The target was the cyclophilin-like domain-containing protein from Deinococcus.

Target sequence: MRRAPYALAALLLGSVSATTAPTLTLAQQAQRAQVIVRATLGTPLQVTEEGVGYTVVPLKVTETLAGDAAQLPQNQGGPALYFLSGAEGLPTFQAGQDAMLLLYTGRLDSPLVGYNQGVYVQVNGQLTSGTLKTMDALRSAIVAARGQR

Starting binder sequence: DDDGYYRLAVAYLDEDGNQKALLIEAFEDDELSVEILSDKEVIVTFNGETYEIKRVLKLKLRVY

A model of the two together, with the target as the first chain:
Amino acid sequence: MRRAPYALAALLLGSVSATTAPTLTLAQQAQRAQVIVRATLGTPLQVTEEGVGYTVVPLKVTETLAGDAAQLPQNQGGPALYFLSGAEGLPTFQAGQDAMLLLYTGRLDSPLVGYNQGVYVQVNGQLTSGTLKTMDALRSAIVAARGQR
Amino acid sequence: DDDGYYRLAVAYLDEDGNQKALLIEAFEDDELSVEILSDKEVIVTFNGETYEIKRVLKLKLRVY
Repeated sequence: MRRAPYALAALLLGSVSATTAPTLTLAQQAQRAQVIVRATLGTPLQVTEEGVGYTVVPLKVTETLAGDAAQLPQNQGGPALYFLSGAEGLPTFQAGQDAMLLLYTGRLDSPLVGYNQGVYVQVNGQLTSGTLKTMDALRSAIVAARGQR
Repeated sequence: DDDGYYRLAVAYLDEDGNQKALLIEAFEDDELSVEILSDKEVIVTFNGETYEIKRVLKLKLRVY
């Protein structure tokens, strides 16, 4: 209860764009994910549904580690990531990226576990984020974490 | 943590009419509340922080 009561009374109540999630270990991400896939990312596109805008990233799934990719949101006949337009702190994507994705199946909010944490892109055989260097090491860690569920 | 955590997503329009989002993922022991003032206006409180959102387009609270 330190300082919070006074700060809340003095806070400016207004529109704030924010993305907040606890920092998750890879094991926590893997244990929480409903679908885990490796995919080639398509070209992001903008979609409006019921007055709400989304950035949609089509997926070409190359490997499924957990769950069923058909349960992901669909766009143009295939699975896709749906991100609310205007959200702060979400990853940006480029067509052709090769990524392991740890996902929820929900549409409205970011599908990534931890909002910006459940994505691991490989470039030139090396992962560009996290502490593991290769997709093989990442896959092994994910499988191990889910076995402990 | 395996009994659930919450994901709150609020899509809204800012004062300039641009879509923005408040996205909160919270564990069960966090304090998260949503007070509905009207069909377009909510107050979100998260661990002592208060967010007043006046032009809500869509709100979803999910438990995992």

All structures and binding changes described here were computed by prediction, and none was measured.

The first candidate, p.Arg7His/p.Gln19Thr, was predicted to bind much more weakly than the starting design, which remained the reference. On binder strand 1, Arg7 had formed a salt bridge with target Asp109 and hydrogen bonds to the backbone of Ser110 and Leu112. On strand 2, Gln19 had bonded to the target backbone at Gly53 and Ser85. No reliable binding arrangement emerged, possibly because the shorter replacements could not reach these partners.

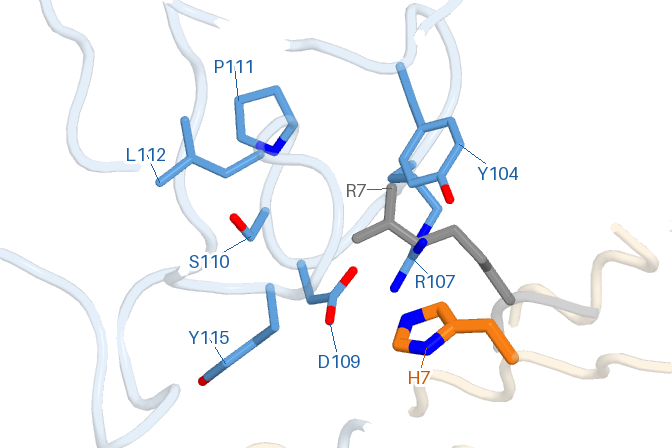
Binder p.Arg7His near target Tyr104, Asp109 and Tyr115, with the old side chain in gray, the new in orange and target residues in blue. Only one of the repeated predictions is pictured each time, with dashes for its possible hydrogen bonds; only those that persist from model to model count as bonds in the text.

The mutations p.Tyr12Ile/p.Glu25Ala were also predicted to weaken binding greatly, and the complex could not be modelled with confidence. Binder Tyr12, on strand 1, had hydrogen-bonded to the backbone of target Val16 and Ser17, and Glu25, on strand 2, to that of Gly114. Neither new side chain could form hydrogen bonds.

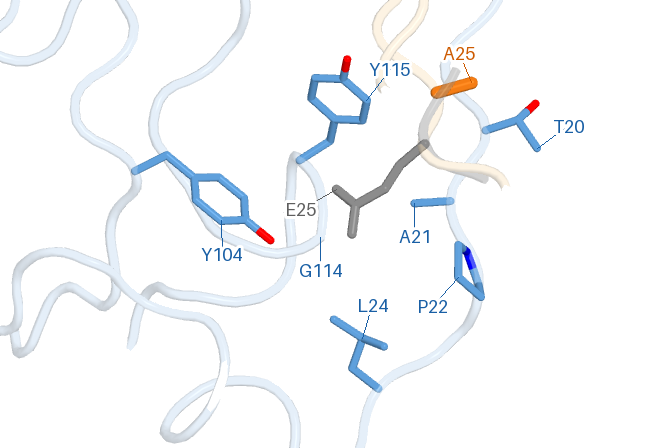
Binder p.Glu25Ala, laid onto the reference pose, near target Ala21, Pro22 and Tyr115.

Candidate p.Leu23Tyr/p.Lys58Asp was expected to be a much stronger binder and became the reference. On strand 2, Tyr23 kept the backbone pairing with target Ala18 and Thr20 but exchanged contacts with Ala87 and Leu90 for one with Asp109, a plausible neighbor for a more polar ring. On strand 6, Asp58 gave up the lysine's salt bridge to target Glu50. The binder shifted and its Glu25 gained a salt bridge to target Arg32, so the gain could not be assigned to either mutation.

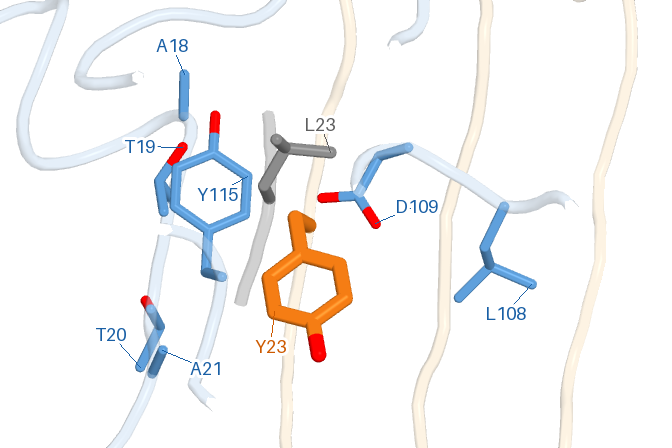
Binder p.Leu23Tyr near target Thr19, Asp109 and Tyr115.

A large predicted weakening followed p.Arg7Lys/p.Gln19His/p.Arg62Leu, with no dependable placement of the binder. Lys7 retained the charge but lacked the branched hydrogen-bonding group that had engaged target Asp109 and Ser110. His19 replaced the amide bonded to target Gly53 and Ser85, and Leu62, on strand 6, could not reproduce the arginine's bond to the target Arg107 backbone.

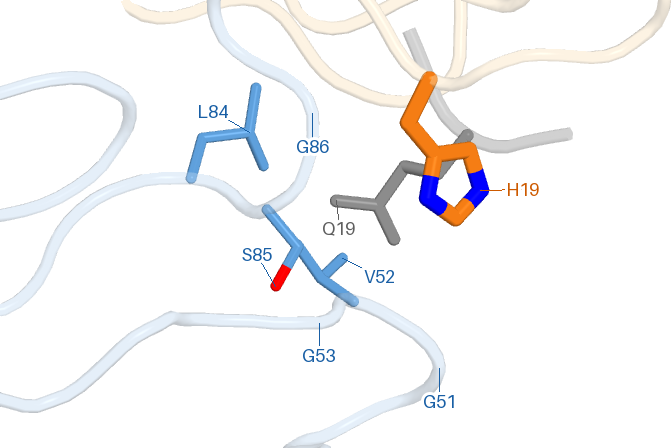
Binder p.Gln19His near target Gly53, Leu84 and Ser85.

The combination p.Leu22Met/p.Glu52Asp/p.Leu59Phe was predicted to strengthen binding and was carried forward. Met22, on strand 2, lay against target Ala18 as leucine had. Asp52, on strand 5, stayed clear of the target, and Phe59, on strand 6, only grazed target Leu108. These contacts explained little, although the binder moved and its Tyr23 gained a hydrogen bond to the target Leu84 backbone.

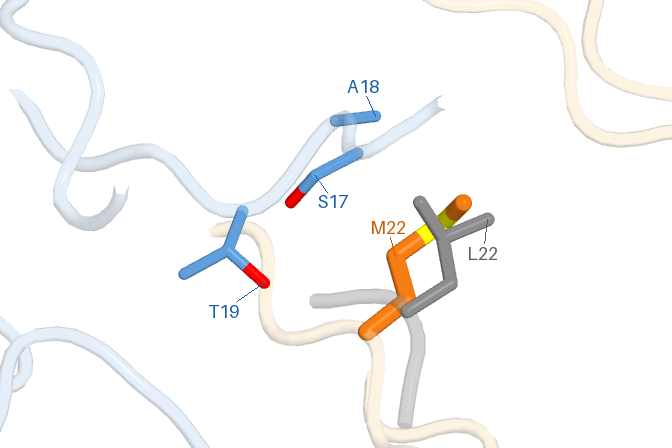
Binder p.Leu22Met near target Ser17, Ala18 and Thr19.

With p.Gln19Lys/p.Ala21Asp/p.Met22Gln, all on strand 2, the candidate was expected to be a far weaker binder, and its position was uncertain. Binder Ala21 had rested against target Leu84 and Ala87, a nonpolar site likely to disfavor aspartate. The mutations also removed the amide bonded to target Gly53 and Ser85 and placed a polar group beside Ala18.

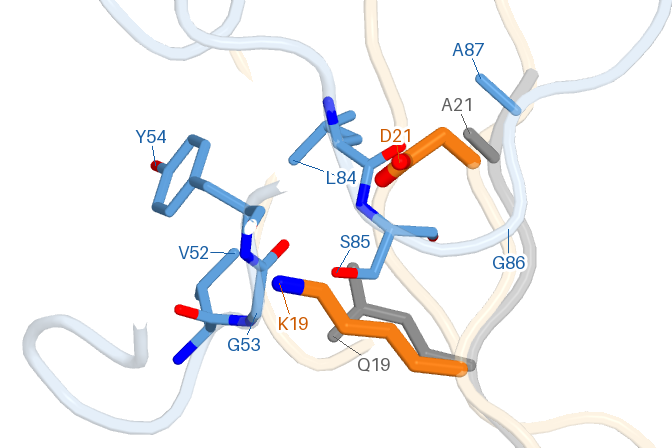
Binder p.Ala21Asp/p.Gln19Lys, laid onto the reference pose, near target Gly53, Leu84, Ser85 and Ala87.

The mutations p.Tyr23Leu/p.Phe27Arg/p.Asp58His were predicted to weaken binding. Leu23 lost the tyrosine's contacts with target Leu84 and Ala87. Further along strand 2, Arg27 kept target Pro22 but lost Ala4 and Tyr6, suggesting that a ring suited this surface better. His58 touched target Val52 instead of Leu108.

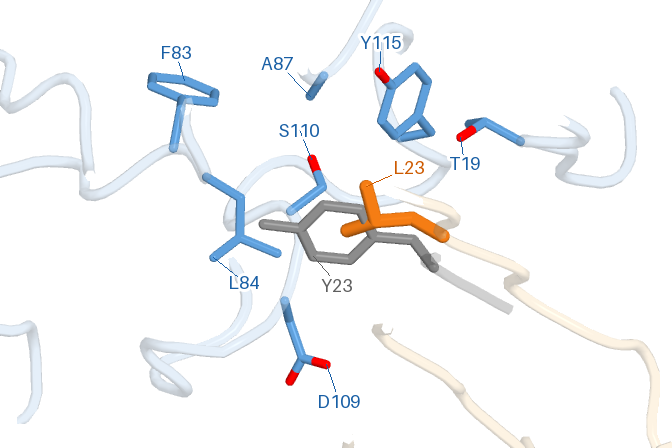
Binder p.Tyr23Leu near target Leu84, Ala87, Asp109 and Tyr115.

Candidate p.Ile24Lys/p.Asp30Asn/p.Tyr51Phe left predicted binding essentially unchanged and was not adopted. On strand 2, Lys24 replaced packing against target Ala18 and Thr20 with hydrogen bonds to Ser17 and Thr20. The loop residue Asn30 lost contact with target Arg3 and Tyr6, while Phe51, on strand 5, kept Val16 but not Ala18. Gains and losses may have balanced.

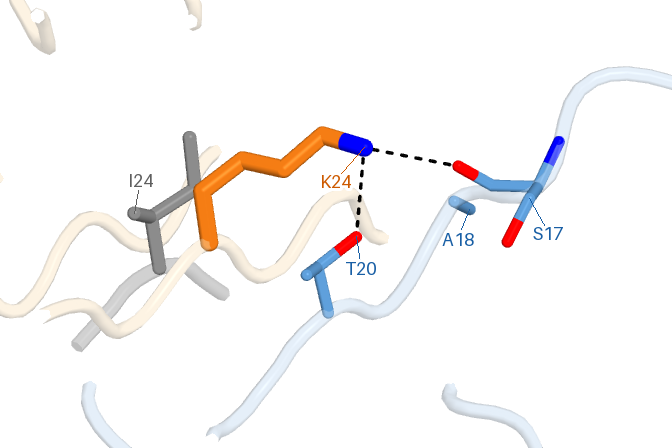
Binder p.Ile24Lys near target Ser17, Ala18 and Thr20.

For p.Asp29Ser/p.Phe46His, predicted binding was likewise about the same, and the reference stood. The loop residue Ser29 lost the salt bridge to target Arg3. On strand 4, His46 only brushed target Thr20, where phenylalanine had packed against both Thr20 and Tyr6. These contacts therefore appeared dispensable in this background.

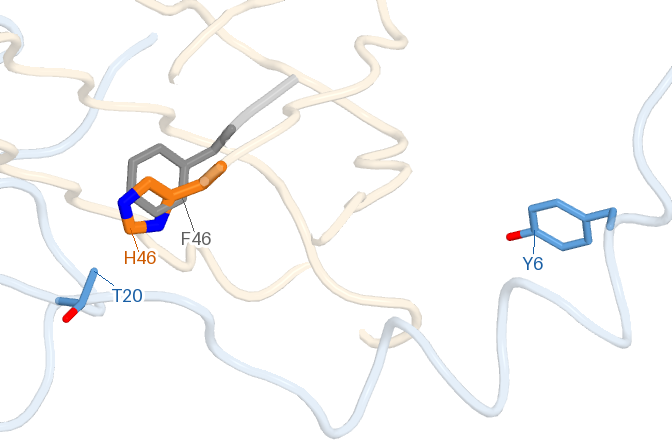
Binder p.Phe46His near target Tyr6 and Thr20.

The candidate carrying p.Ala9Ser/p.Phe27Tyr was expected to be a stronger binder and replaced the reference. On strand 1, Ser9 kept the contact with target Leu108 and added a hydrogen bond to Asp109. Tyr27 preserved ring packing against target Tyr6 and Pro22, reached Arg3 and bonded to the Ala4 backbone. Each mutation thus supplied a hydroxyl near a polar partner without sacrificing the main packing. Binder Asp2 also gained a salt bridge to target Arg32, while Tyr23 lost Leu84 and Ala87.

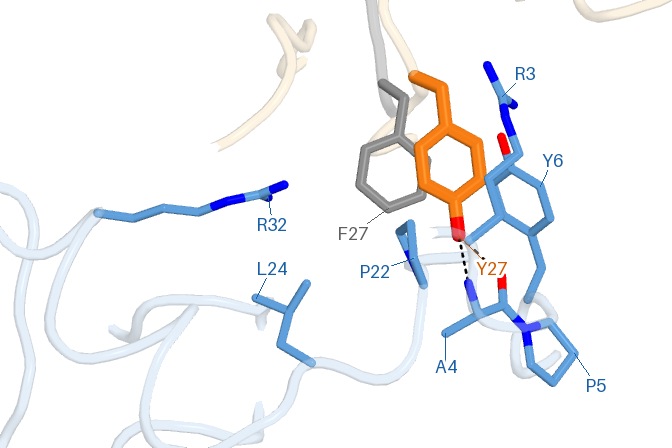
Binder p.Phe27Tyr near target Arg3, Ala4, Tyr6 and Pro22.

The mutations p.Tyr23Asn/p.Ile24Asn/p.Asp29Gly were predicted to weaken binding sharply. Asn23 hydrogen-bonded to target Thr19 and Asp109, and Asn24 to Thr20, but Gly29 lost Arg3. The binder shifted, breaking its Asp2 salt bridge and pulling its Arg7 off target Tyr104. The new polar bonds apparently did not compensate.

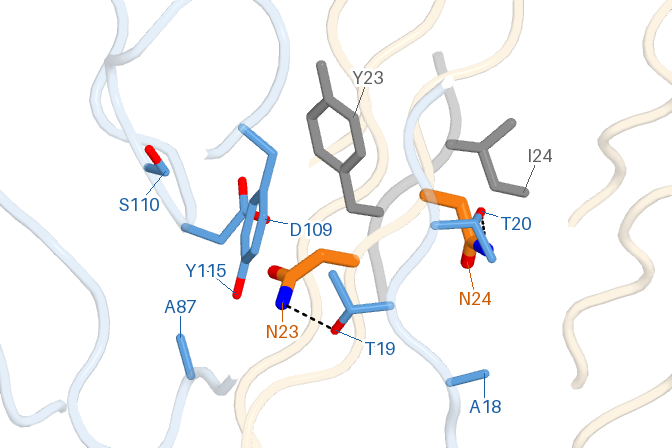
Binder p.Tyr23Asn/p.Ile24Asn near target Thr19, Thr20, Asp109 and Tyr115.

Candidate p.Ala11Ile/p.Tyr23Trp was expected to be a much weaker binder and yielded no credible complex. Binder Ala11, on strand 1, had sat against target Leu84, and Tyr23 against Tyr115. Both mutations added bulk, so crowding at either site was possible.

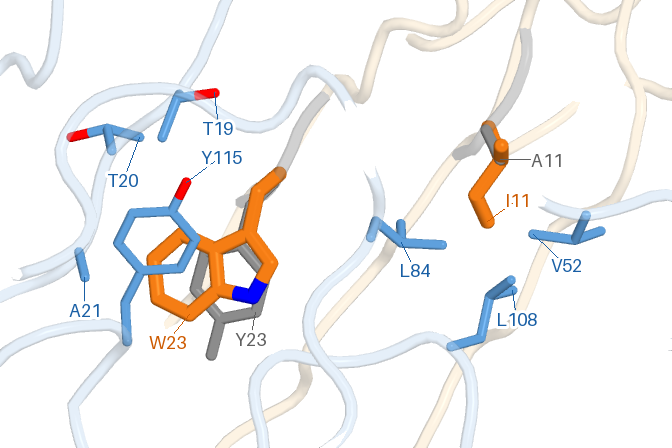
Binder p.Tyr23Trp/p.Ala11Ile, laid onto the reference pose, near target Thr19, Leu84 and Tyr115.

Predicted binding weakened greatly with p.Tyr5Trp/p.Tyr27Gln/p.Phe59Leu. On strand 1, Trp5 retained the interactions with target Arg32 and Tyr104, while Leu59 lost only a marginal contact with Leu108. Gln27 kept target Pro22 and bonded to Arg32 but abandoned Arg3, Ala4 and Tyr6, again pointing to a preference for a ring. The binder also moved, losing the salt bridges from its Asp2 and Arg7.

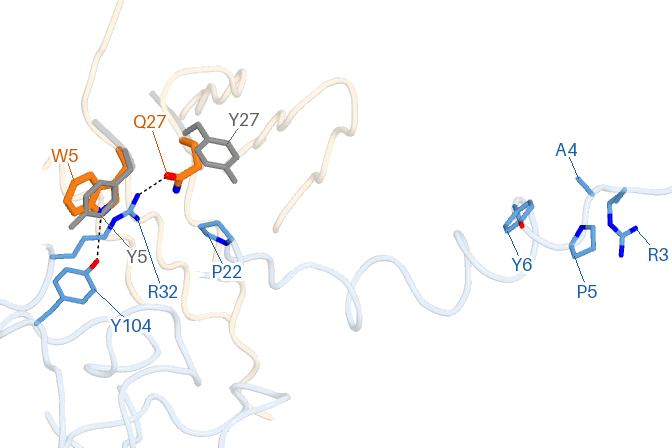
Binder p.Tyr27Gln/p.Tyr5Trp near target Tyr6, Pro22, Arg32 and Tyr104.

The pair p.Met22Val/p.Tyr23Thr was predicted to weaken binding substantially. Val22 contacted target Val16 instead of Ala18, and Thr23 kept Tyr115 while hydrogen-bonding to Asp109. As with asparagine, a smaller polar residue at position 23 accompanied a shift that separated binder Arg7 from target Tyr104.

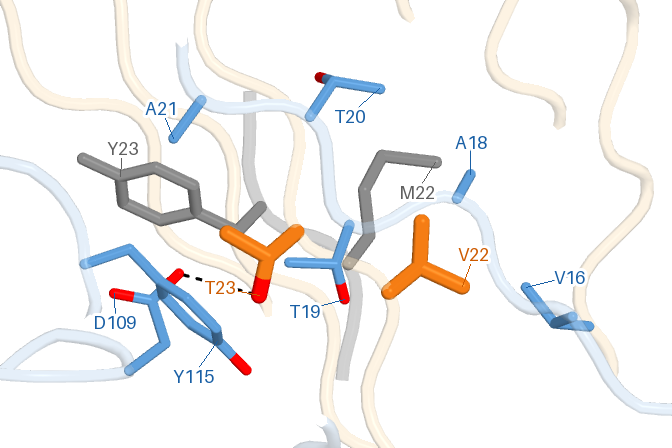
Binder p.Tyr23Thr/p.Met22Val near target Val16, Ala18, Asp109 and Tyr115.

Candidate p.Tyr5His/p.Tyr64Met was expected to be a weaker binder. His5 lost the packing against target Arg32 and the hydrogen bond to Tyr104, which it now scarcely reached. Met64, at the end of strand 6, left Tyr104 altogether. Large aromatic side chains probably covered this patch better.

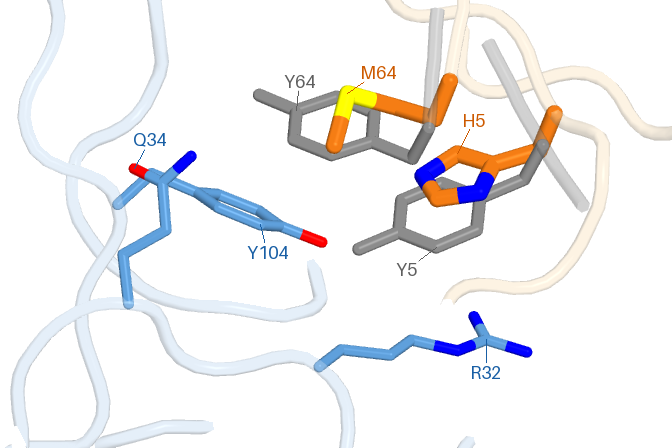
Binder p.Tyr5His/p.Tyr64Met near target Arg32, Gln34 and Tyr104.

The mutations p.Ala11Ile/p.Tyr23Leu were predicted to weaken binding severely, leaving the binder without a well-defined position. Leucine at position 23 had been compatible with a modelled complex before, whereas both candidates with Ile11 lacked a reliable one. This suggested little spare room beside target Leu84, although the isoleucine was never tested alone.

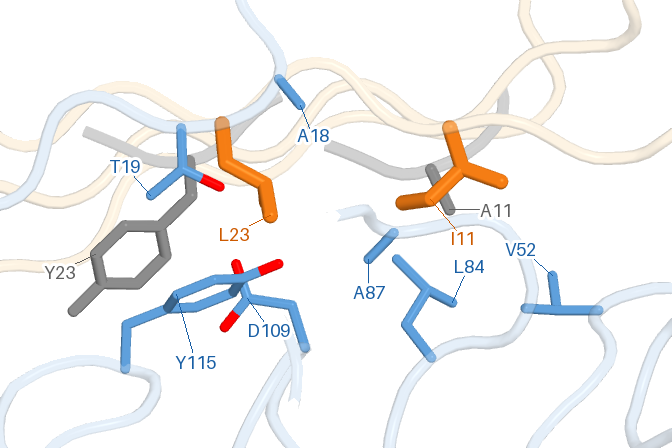
Binder p.Tyr23Leu/p.Ala11Ile near target Leu84, Asp109 and Tyr115.

With p.Tyr23Phe/p.Glu25Lys, the candidate was expected to be a far weaker binder. It adopted a different orientation, with Phe23 against target Ala87 and Asp109 instead of Tyr115. Lys25 lost the salt bridge to target Arg32 and the packing against Ala21 and Pro22, and neither position kept its backbone pairing with Thr20. Repulsion between lysine and arginine may have contributed.

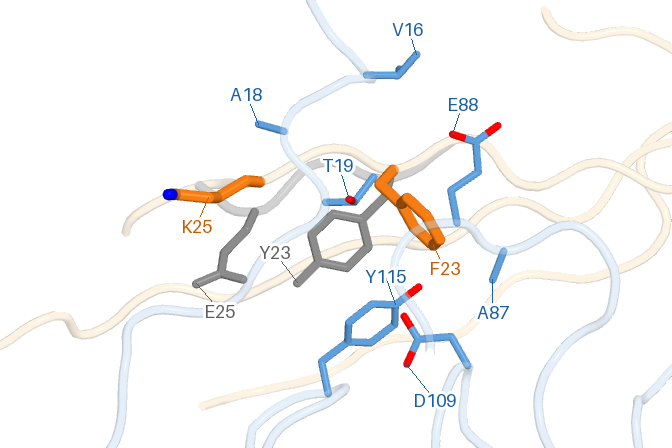
Binder p.Tyr23Phe/p.Glu25Lys, with the old binder laid onto the new pose, near target Thr19, Ala87, Asp109 and Tyr115.

Candidate p.Met22Gln/p.Asp29Glu was predicted to bind much more weakly. Gln22 stayed against target Ala18 and added a hydrogen bond to its backbone, while Glu29 lost Arg3 despite keeping its charge. These changes did not readily explain so large an effect, but the binder also shifted, parting its Asp2 from target Arg32 and its Tyr27 from Tyr6.

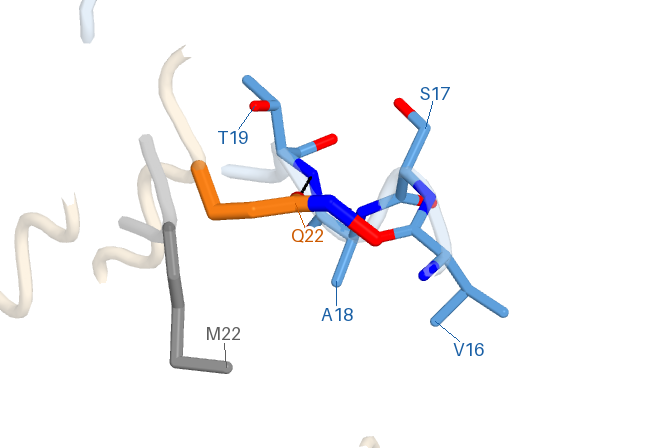
Binder p.Met22Gln near target Ser17, Ala18 and Thr19.

The mutations p.Asp3Asn/p.Ser9Ala were predicted to weaken binding. Ala9 kept target Leu108 but lost the hydrogen bond to Asp109. In the binder's N-terminal loop, Asn3 lost a faint contact with target Arg32, and the neighboring Asp2 salt bridge disappeared. Either the hydroxyl or the acidic charge could have mattered.

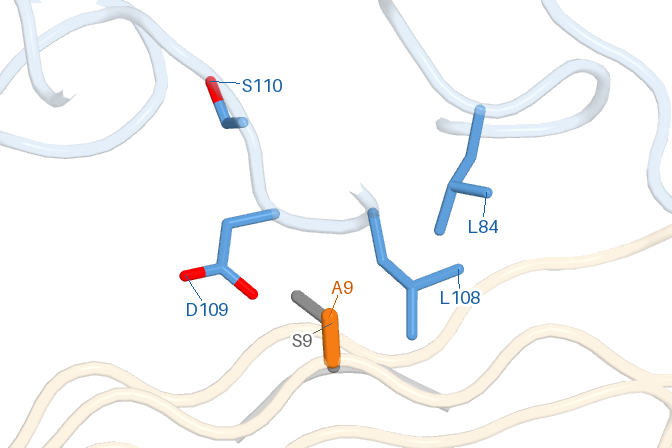
Binder p.Ser9Ala near target Leu108, Asp109 and Ser110.

The best design overall carried p.Ala9Ser/p.Leu22Met/p.Leu23Tyr/p.Phe27Tyr/p.Glu52Asp/p.Lys58Asp/p.Leu59Phe. It had a confidently modelled interface and was expected to be a much stronger binder than the starting design.

Final binder sequence: DDDGYYRLSVAYLDEDGNQKAMYIEAYEDDELSVEILSDKEVIVTFNGETYDIKRVLDFKLRVY

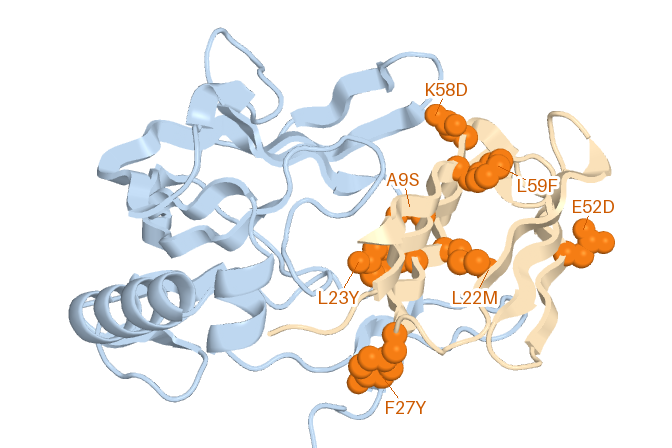
The whole final complex, with the target in pale blue, the binder in pale orange and side chains differing from the start as orange spheres.

Because mutations were always combined, preferences at single positions remained inferences. The predictions favored an interface carried by binder strands 1 and 2, with positions 23 and 25 paired to the backbone of target Thr20. Along strand 2, they favored Gln19 against the target backbone at Gly53 and Ser85, a nonpolar methionine at 22 beside Ala18, tyrosine at 23 against Tyr115, and an aromatic ring, best tyrosine, at 27 over Tyr6 and Pro22. Target Asp109 was best met by binder Arg7, Ser9 and Arg62, target Arg32 by the acidic Asp2 and Glu25, and target Tyr104 by large aromatics at 5 and 64. Binder positions 11 and 21, facing target Leu84, appeared to need small nonpolar side chains, whereas 29, 30, 46 and 51 seemed more tolerant. The predictions argued against bulk or charge beside target Leu84, a positive charge at binder position 25, replacing Arg7 or Gln19, and trading the rings at 23 and 27 for nonaromatic polar residues, even when these formed new hydrogen bonds.